Recognition of a TonB-dependent receptor by a helical minibinder

A helical binder lying against a set of strands and loops has to solve two chemical problems at once. It must cover the exposed hydrophobic side chains, and it must accommodate the serines, threonines and asparagines among them, whose polar groups are costly to bury without a partner. A site on a TonB-dependent receptor from a Flavobacteriaceae bacterium posed both problems to a 75-residue minibinder.

Target sequence: MKISTKTRMIIATCLILTASISYSQQLITGNILDDSGKQIAFASVIEPETSFGTTTNKKGEFTLNIKKLPTKVTISSLNHIQKTIVVNSTENITVILQNRKKKKSSKE

Starting binder: SLDEFIEKVKKKIENFAPDIKENVEEYLDIVREYYEKNKDKEDEEELEEDLERSIRRFLRAAEAHQNEREALAAQ

Here is the predicted structure of the unmutated complex.
Amino acid sequence: MKISTKTRMIIATCLILTASISYSQQLITGNILDDSGKQIAFASVIEPETSFGTTTNKKGEFTLNIKKLPTKVTISSLNHIQKTIVVNSTENITVILQNRKKKKSSKE
Amino acid sequence: SLDEFIEKVKKKIENFAPDIKENVEEYLDIVREYYEKNKDKEDEEELEEDLERSIRRFLRAAEAHQNEREALAAQ
């Protein structure tokens, strides 16, 4: 009838770990750069198949919950050409977006 | 107009999670600043259309993030 404190802590720890696994989510992380190697803030990252998505922070970093791999992810940002990639692993990814070349240089 | 569209977006996100809402609002500020810097160069109508399109894509991503949160909270 008595259960030791150590056993109770082990059981509780296992329950916490099991609950975390029960979420069955795979997190991918990544960062978005322009073609000059600069971070792109506030890009959109969407998984078209599920309509899940996220946005990047000021440093161009994102975290996205993915149910299944492989999957397609569409990245877009202001003044950049939209890009769709195939994600095959949860390793950190780097996506490079091309600048739109519609702007003309102007004299100041 | 861009300002009218931004106002509609702000109303649409009013009840979003605070961190998601703040991220969208900060993005909207960046877009407005970009518009002010570039509206006098040329193609103002095209600029407004591009910026509204960019906002719609960002909003879709923010909505997807919000919907995921609501689904997890419901379970």
């Amino acid at each position: 009838m008595k259960i030791s404190t150590k056993t109770r802590m082990i059981i509780a720890t296992c329950l916490i770990l099991t609950a975390s696994i029960s979420y069955s989510q795979q997190l991918i992380t990544g960062n978005i750069l322009d073609d000059s190697g600069k971070q792109i803030a506030f890009a959109s990252v969407i998984e078209p198949e599920t309509s899940f998505g996220t946005t990047t922070n000021k440093k161009g970093e994102f975290t996205l919950n993915i149910k299944k791999l492989p999957t397609k992810v569409t990245i877009s940002s202001l003044n950049h050409i939209q890009k769709t990639i195939v994600v095959n692993s949860t390793e950190n990814i780097t996506v490079i977006l091309q600048n739109r070349k519609k702007k003309k240089s102007s004299k100041e | 107009s861009l300002d009218e569209f931004i106002e509609k977006v702000k109303k649409k996100i009013e009840n979003f999670a605070p961190d998601i809402k703040e991220n969208v609002e900060e993005y909207l500020d960046i877009v407005r600043e970009y518009y002010e810097k570039n509206k006098d160069k040329e193609d103002e109508e095209e600029l407004e259309e591009d910026l509204e399109r960019s906002i719609r894509r960002f909003l879709r991503a923010a909505e997807a993030h919000q919907n995921e949160r609501e689904a997890l909270a419901a379970q």

All structures and effects on binding described here were computed predictions, not measurements.

In the starting model, N23, E26, Y27 and I30 of the binder's second helix gathered around F42 in a target loop, while binder Y34 reached target L78 and N79. The third helix lay along the target's strands, with its F58 also meeting target F42. Each design was made from the best one so far, the incumbent, and compared with it.

The first design carried R57D, in the third helix, where the arginine sat close to the like charge of target R100. The variant's predicted engagement with the target remained about steady. The aspartate only grazed target S44, so removing the apparent repulsion brought no evident benefit, and the starting binder stayed the incumbent.

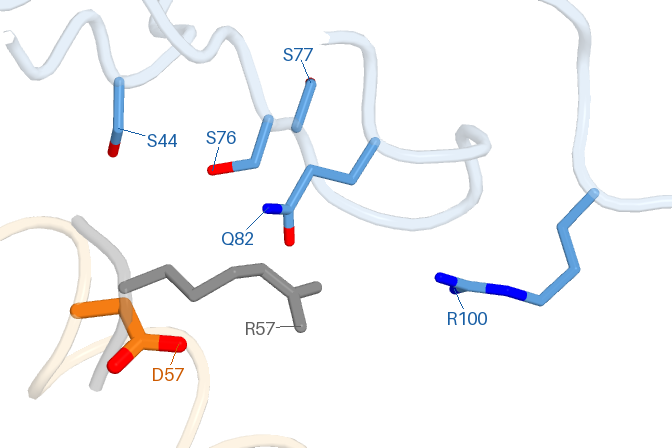
R57D, with the old side chain in gray, the new one in orange, and target residues including S44 and R100 in blue. The close-ups each come from a single predicted structure, whose polar contacts are dashed; the text follows the consensus of the predictions, so the two can differ.

N23F replaced a second-helix asparagine that rested on target F42 and hydrogen-bonded to target T55. Its pairing with the target was predicted to be unfavorable. The variant could not be placed reliably, so its contacts were unknown, but a phenyl ring is bulkier than an amide and cannot supply its hydrogen bond. The asparagine was kept.

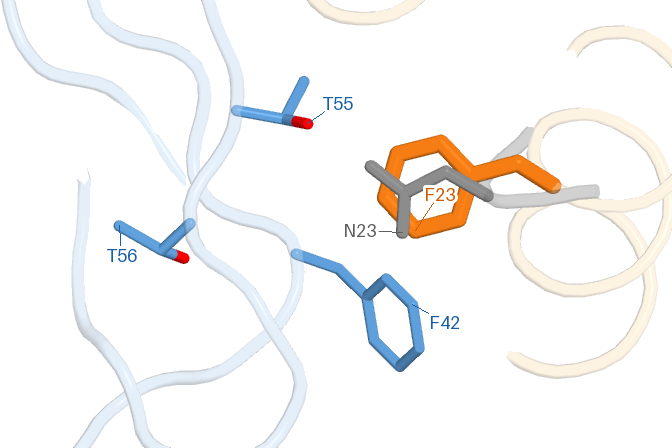
N23F beside target F42, T55 and T56.

E68Q removed the charge from a third-helix glutamate that packed against target N65 and hydrogen-bonded to it. The replacement appeared beneficial to modelled binding, and the variant became the incumbent. Glutamine kept the packing without that hydrogen bond, so the contacts did not explain the gain. A neutral amide may have been easier to withdraw from water than a carboxylate.

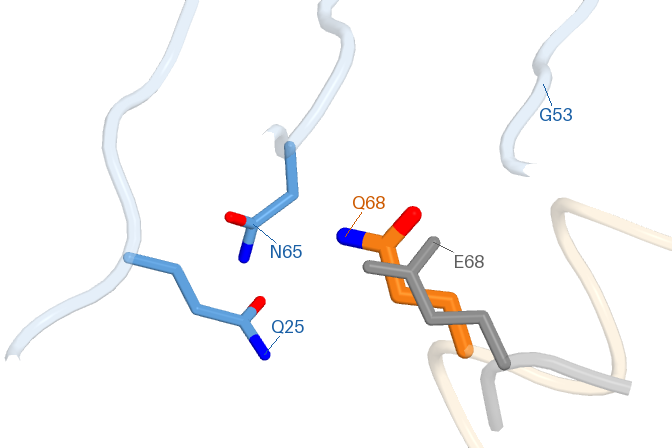
E68Q with target Q25, G53 and N65.

With binder Q68 in place, Y27I exchanged a second-helix tyrosine lying against target F42 for a branched aliphatic residue. Y27I weakened predicted binding. Isoleucine still touched F42, but binder N23, A64 and H65 lost their packing on target F42, G53 and T54, respectively. The shorter side chain may have altered the seating of both helices.

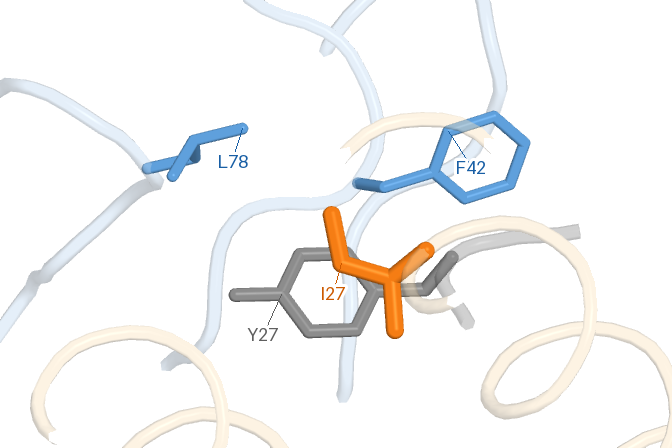
Y27I near target F42 and L78.

Y27A/R57D shortened the same tyrosine and replaced the arginine, which in this incumbent lay on target S76 and hydrogen-bonded to target Q82. The variant showed reduced binding in the prediction. Alanine still met target F42, and aspartate made a backbone hydrogen bond to target S44. Suspicion fell on Y27A, since R57D alone had been neutral, although that comparison preceded E68Q.

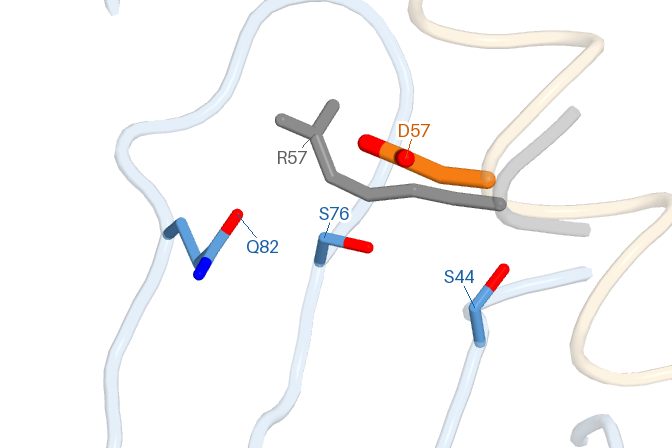
The R57D replacement of Y27A/R57D, with target S44, S76 and Q82.

Y34F removed the hydroxyl from a second-helix tyrosine that lay against target L78 and N79 and hydrogen-bonded to the latter. Of the incumbent and the variant, neither was predicted to be the better binder. Phenylalanine preserved both packing contacts, and binder Y27 now reached L78 as well. The hydrogen bond seemed dispensable, but the replacement was not adopted.

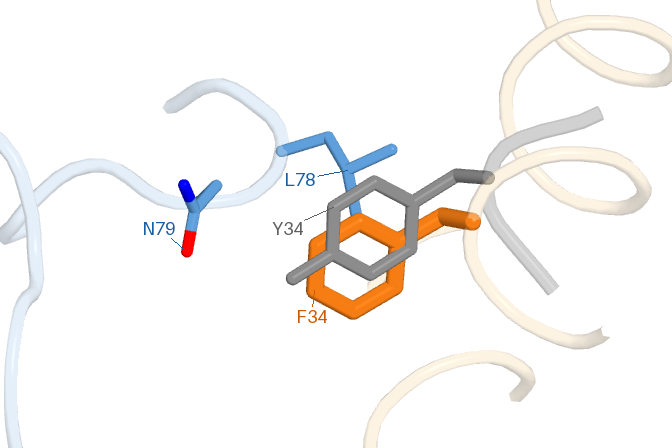
Y34F against target L78 and N79.

A64V enlarged a third-helix alanine that faced F52 and G53 on a target strand. The variant's modelled engagement faded. Valine touched the same residues, and a salt bridge appeared between binder E26 and target K58, so the contacts offered no direct explanation. Its extra methyl groups may have hindered the close approach of helix to strand.

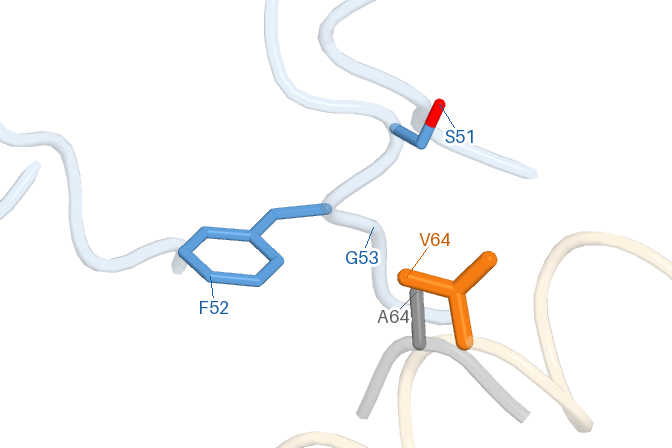
A64V opposite target S51, F52 and G53.

R60W put an indole in place of a third-helix arginine that leaned on target I46. The predicted effect on the pairing was negligible. Tryptophan rested on the same isoleucine, which suggested that the arginine's methylene groups already supplied what this contact could use. The incumbent stood.

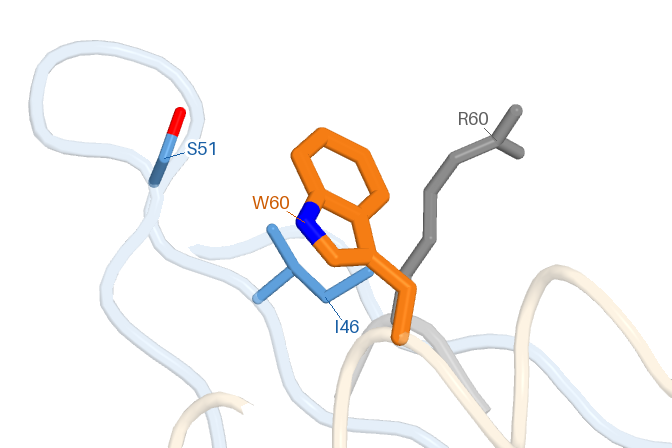
R60W near target I46 and S51.

Y27A/F58I removed two aromatic rings from the binder: the tyrosine on target F42, and the phenylalanine that touched target F42, A43 and T55. The combination appeared severely detrimental to computed binding, and no dependable bound arrangement emerged. Loss of cover around F42 was a plausible cause, though the damage could not be apportioned between the replacements.

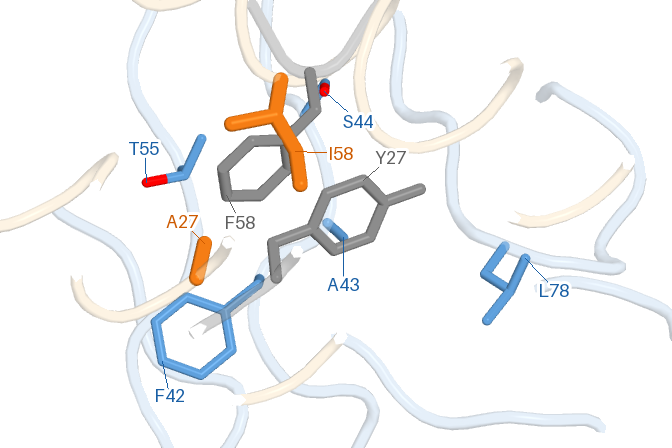
Y27A/F58I with target residues including F42, A43 and T55.

R57H substituted a compact ring for the arginine that contacted target S76 and Q82. The replacement weakened predicted binding. Histidine only brushed target S44 and S76, and the hydrogen bond to Q82 was gone. Shorter reach was at best a partial explanation, because the still smaller aspartate had been tolerated in the starting binder.

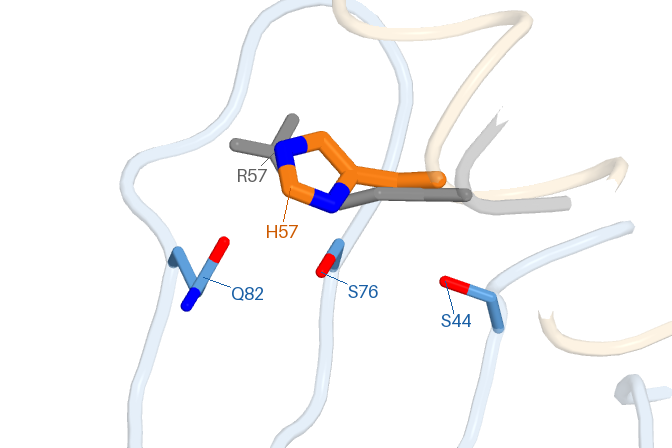
R57H with target S44, S76 and Q82.

E26L/I30Y changed a glutamate and an isoleucine one turn apart on the second helix, both touching target F42. The variant showed greatly improved binding in the model and became the incumbent. Leucine lay against F42, tyrosine covered both F42 and target A41, and farther away binder L72 gained contact with target Q25. An uncharged neighbor and a broad ring probably enclosed the target's phenyl group better, although this design did not separate their contributions.

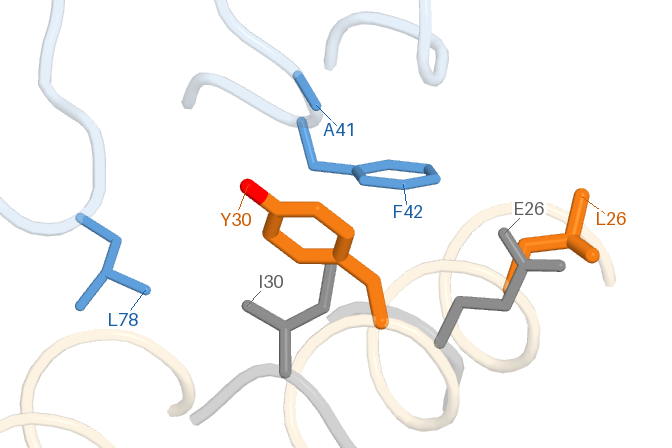
E26L/I30Y with target A41, F42 and L78.

Y30A cut the new tyrosine, spanning target A41 and F42, back to a methyl group while retaining binder L26. Of the two, the incumbent was predicted to be the better binder by far. Alanine made no persistent contact with the target, and binder L72 left target Q25, although binder R60 regained target I46. The tyrosine thus seemed to be a major support of the interface, while the value of the leucine remained unresolved.

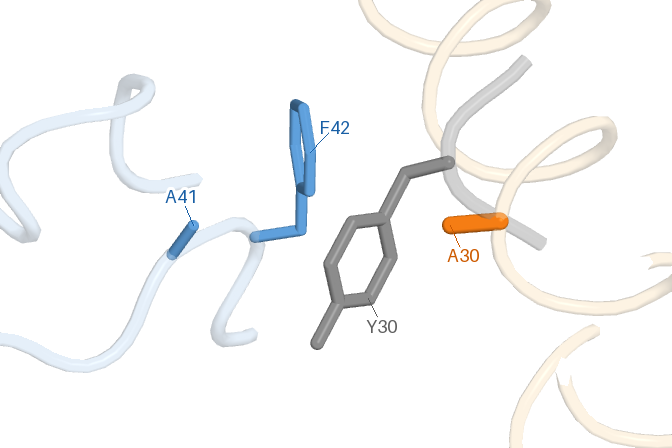
Y30A beside target A41 and F42.

F58L placed a smaller, aliphatic residue where the binder's phenylalanine met target F42, A43 and T55. The variant's expected engagement diminished. Leucine kept F42 and T55 and made a backbone hydrogen bond to target S44, but no longer reached A43. Binder Y30 also lost F42, while binder L26 picked up target K58. The phenyl ring probably both filled this space and helped to organize its neighbors.

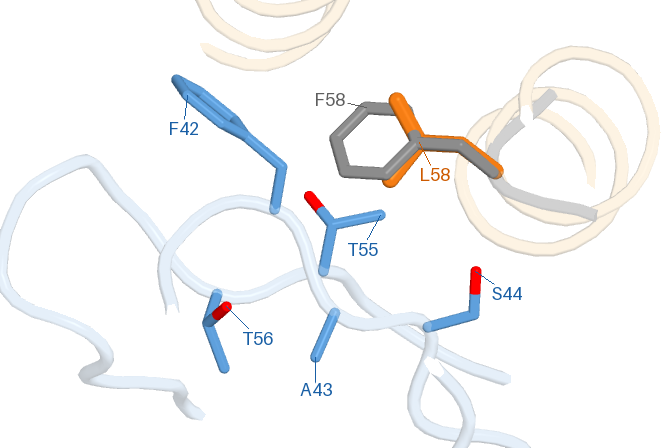
F58L among target F42, A43, S44 and T55.

F58W offered a larger ring to the same target residues, F42, A43 and T55. This pairing was computed to be strongly unfavorable. Tryptophan nevertheless touched all of them and target S44, and hydrogen-bonded to the backbone of F42 and A43, while binder E46 gained a salt bridge to target K103. The added contacts did not account for the result. Taken with the leucine variant, it suggested a space closely matched to phenylalanine.

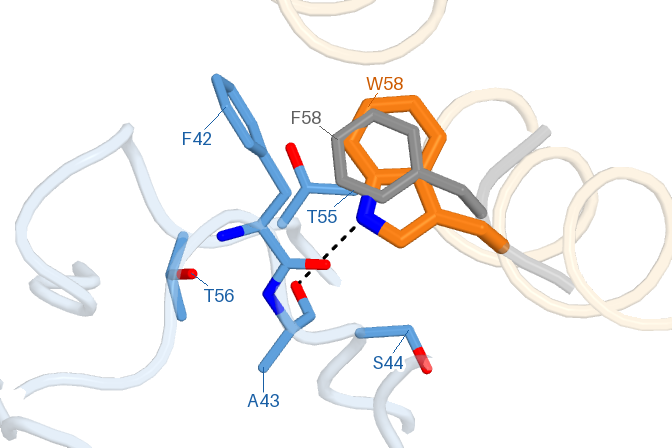
F58W among target F42, A43, S44 and T55.

Y27I/H65M altered both contact helices, replacing the tyrosine on target F42 and a histidine that packed against target T54 and hydrogen-bonded to it. The pair appeared highly detrimental to predicted binding, and the model settled on no trustworthy placement. Y27I had already been harmful in an earlier incumbent. Loss of the histidine's hydrogen bond may have compounded that, but H65M was not examined alone.

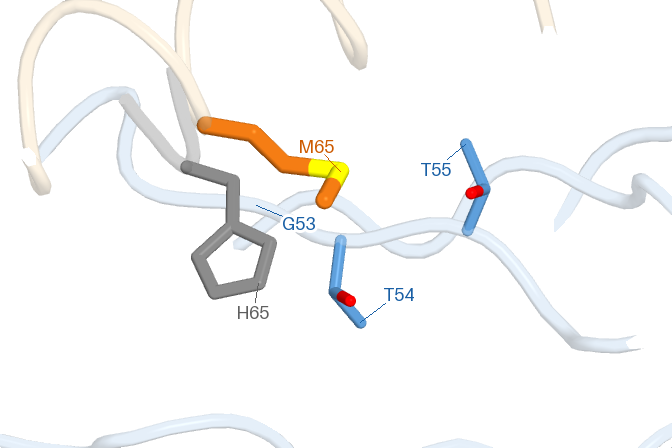
The H65M replacement of Y27I/H65M, with target G53, T54 and T55.

A64N introduced an amide at the alanine that now rested on target F52 alone. It sharply weakened modelled binding. Asparagine engaged target S51, hydrogen-bonding to its backbone, and gave up F52. Since both a hydrophobic and a polar enlargement had fared poorly here, size was the likeliest constraint.

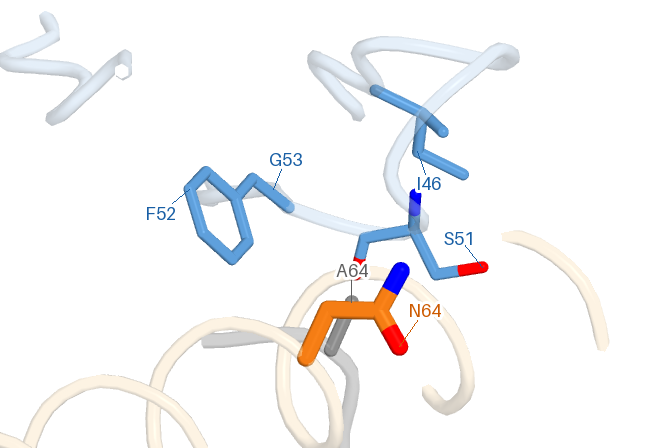
A64N near target I46, S51, F52 and G53.

Y27M replaced the tyrosine on target F42 with a flexible, unbranched thioether. The variant showed improved predicted binding and became the incumbent. Methionine maintained the contact, and a salt bridge appeared between E42, in a binder loop, and target K102. Methionine reaches farther than isoleucine or alanine and adapts more readily than tyrosine, which may have suited a cluster that now included the bulky binder Y30.

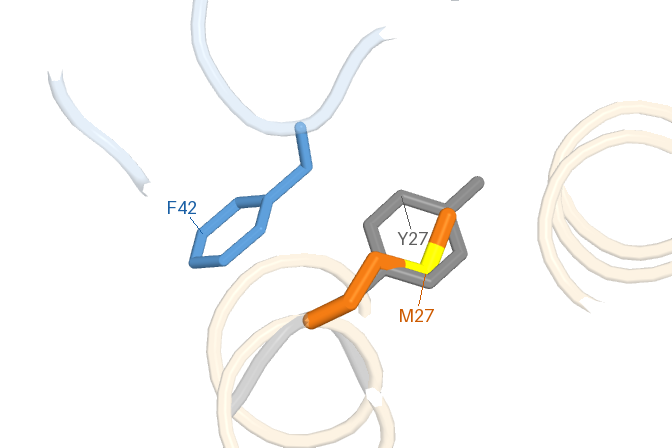
Y27M against target F42.

E46D shortened a third-helix glutamate that had no lasting contact with the target. Neither the incumbent nor the variant emerged as the better predicted binder. Aspartate likewise found no stable partner, consistent with a conservative change outside the interface, and the glutamate was retained.

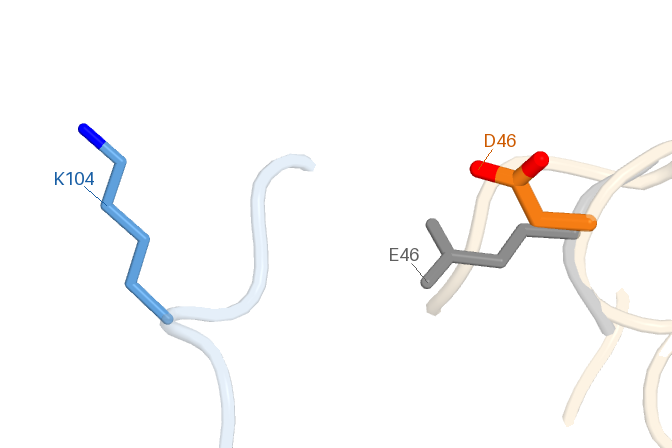
E46D with target K104.

H65Y put a phenol in place of the imidazole that lay on target T54 and hydrogen-bonded to it. The variant's predicted engagement fell steeply. Tyrosine kept the packing but not the hydrogen bond, and a renewed contact between binder A64 and target G53 did not compensate. The longer ring probably could not present a polar atom where the threonine could use it.

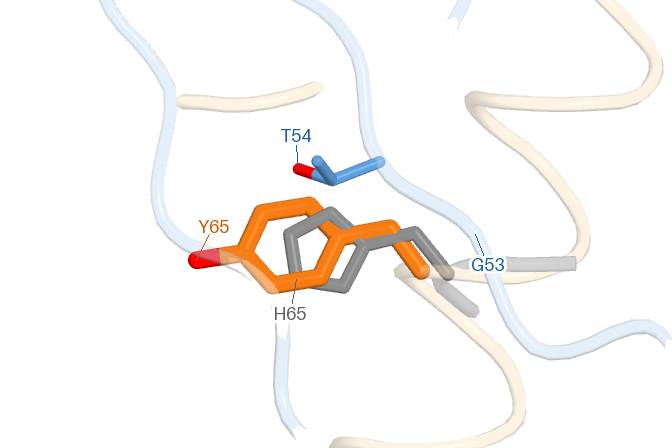
H65Y beside target G53 and T54.

The best design overall carried E26L/Y27M/I30Y/E68Q. It was predicted to bind far better than the starting binder, and its interface was modelled with confidence.

Final binder: SLDEFIEKVKKKIENFAPDIKENVELMLDYVREYYEKNKDKEDEEELEEDLERSIRRFLRAAEAHQNQREALAAQ

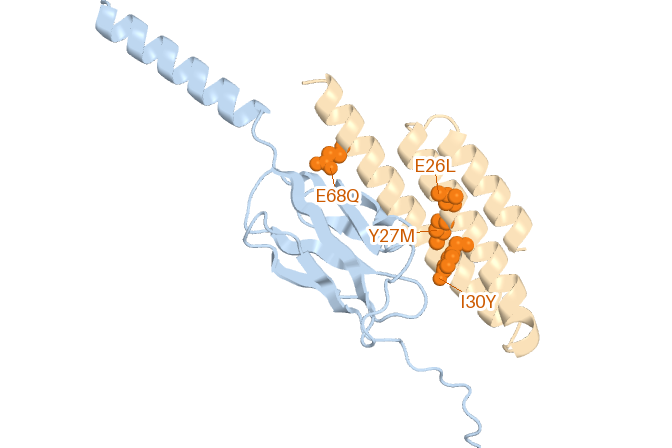
The final complex, with the target in pale blue, the binder in pale orange, and the side chains of E26L/Y27M/I30Y/E68Q as orange spheres.

The predictions favored, above all, a well-fitted enclosure for target F42. On the binder this meant a broad tyrosine at position 30, accompanied by leucine at 26, a flexible methionine at 27, and phenylalanine at 58 in preference to either a smaller or a larger residue. Along the target's strands they favored compact polar partners: binder N23 for target T55 and the backbone of T56, binder H65 for target T54, and the neutral binder Q68, which in the final model touched target F52 and hydrogen-bonded to the backbone of target N65. Binder position 64 did best as a small alanine against F52.

The models were indifferent to Y34F, E46D and R60W, and gave mixed answers at binder position 57. They disfavored short or beta-branched residues at 27, truncation at 30, added bulk at 64, and large aromatic rings in place of the hydrogen-bonding residues at 23 and 65. At this site, the size and shape of a side chain seemed to matter more to predicted binding than the extra contacts it could make.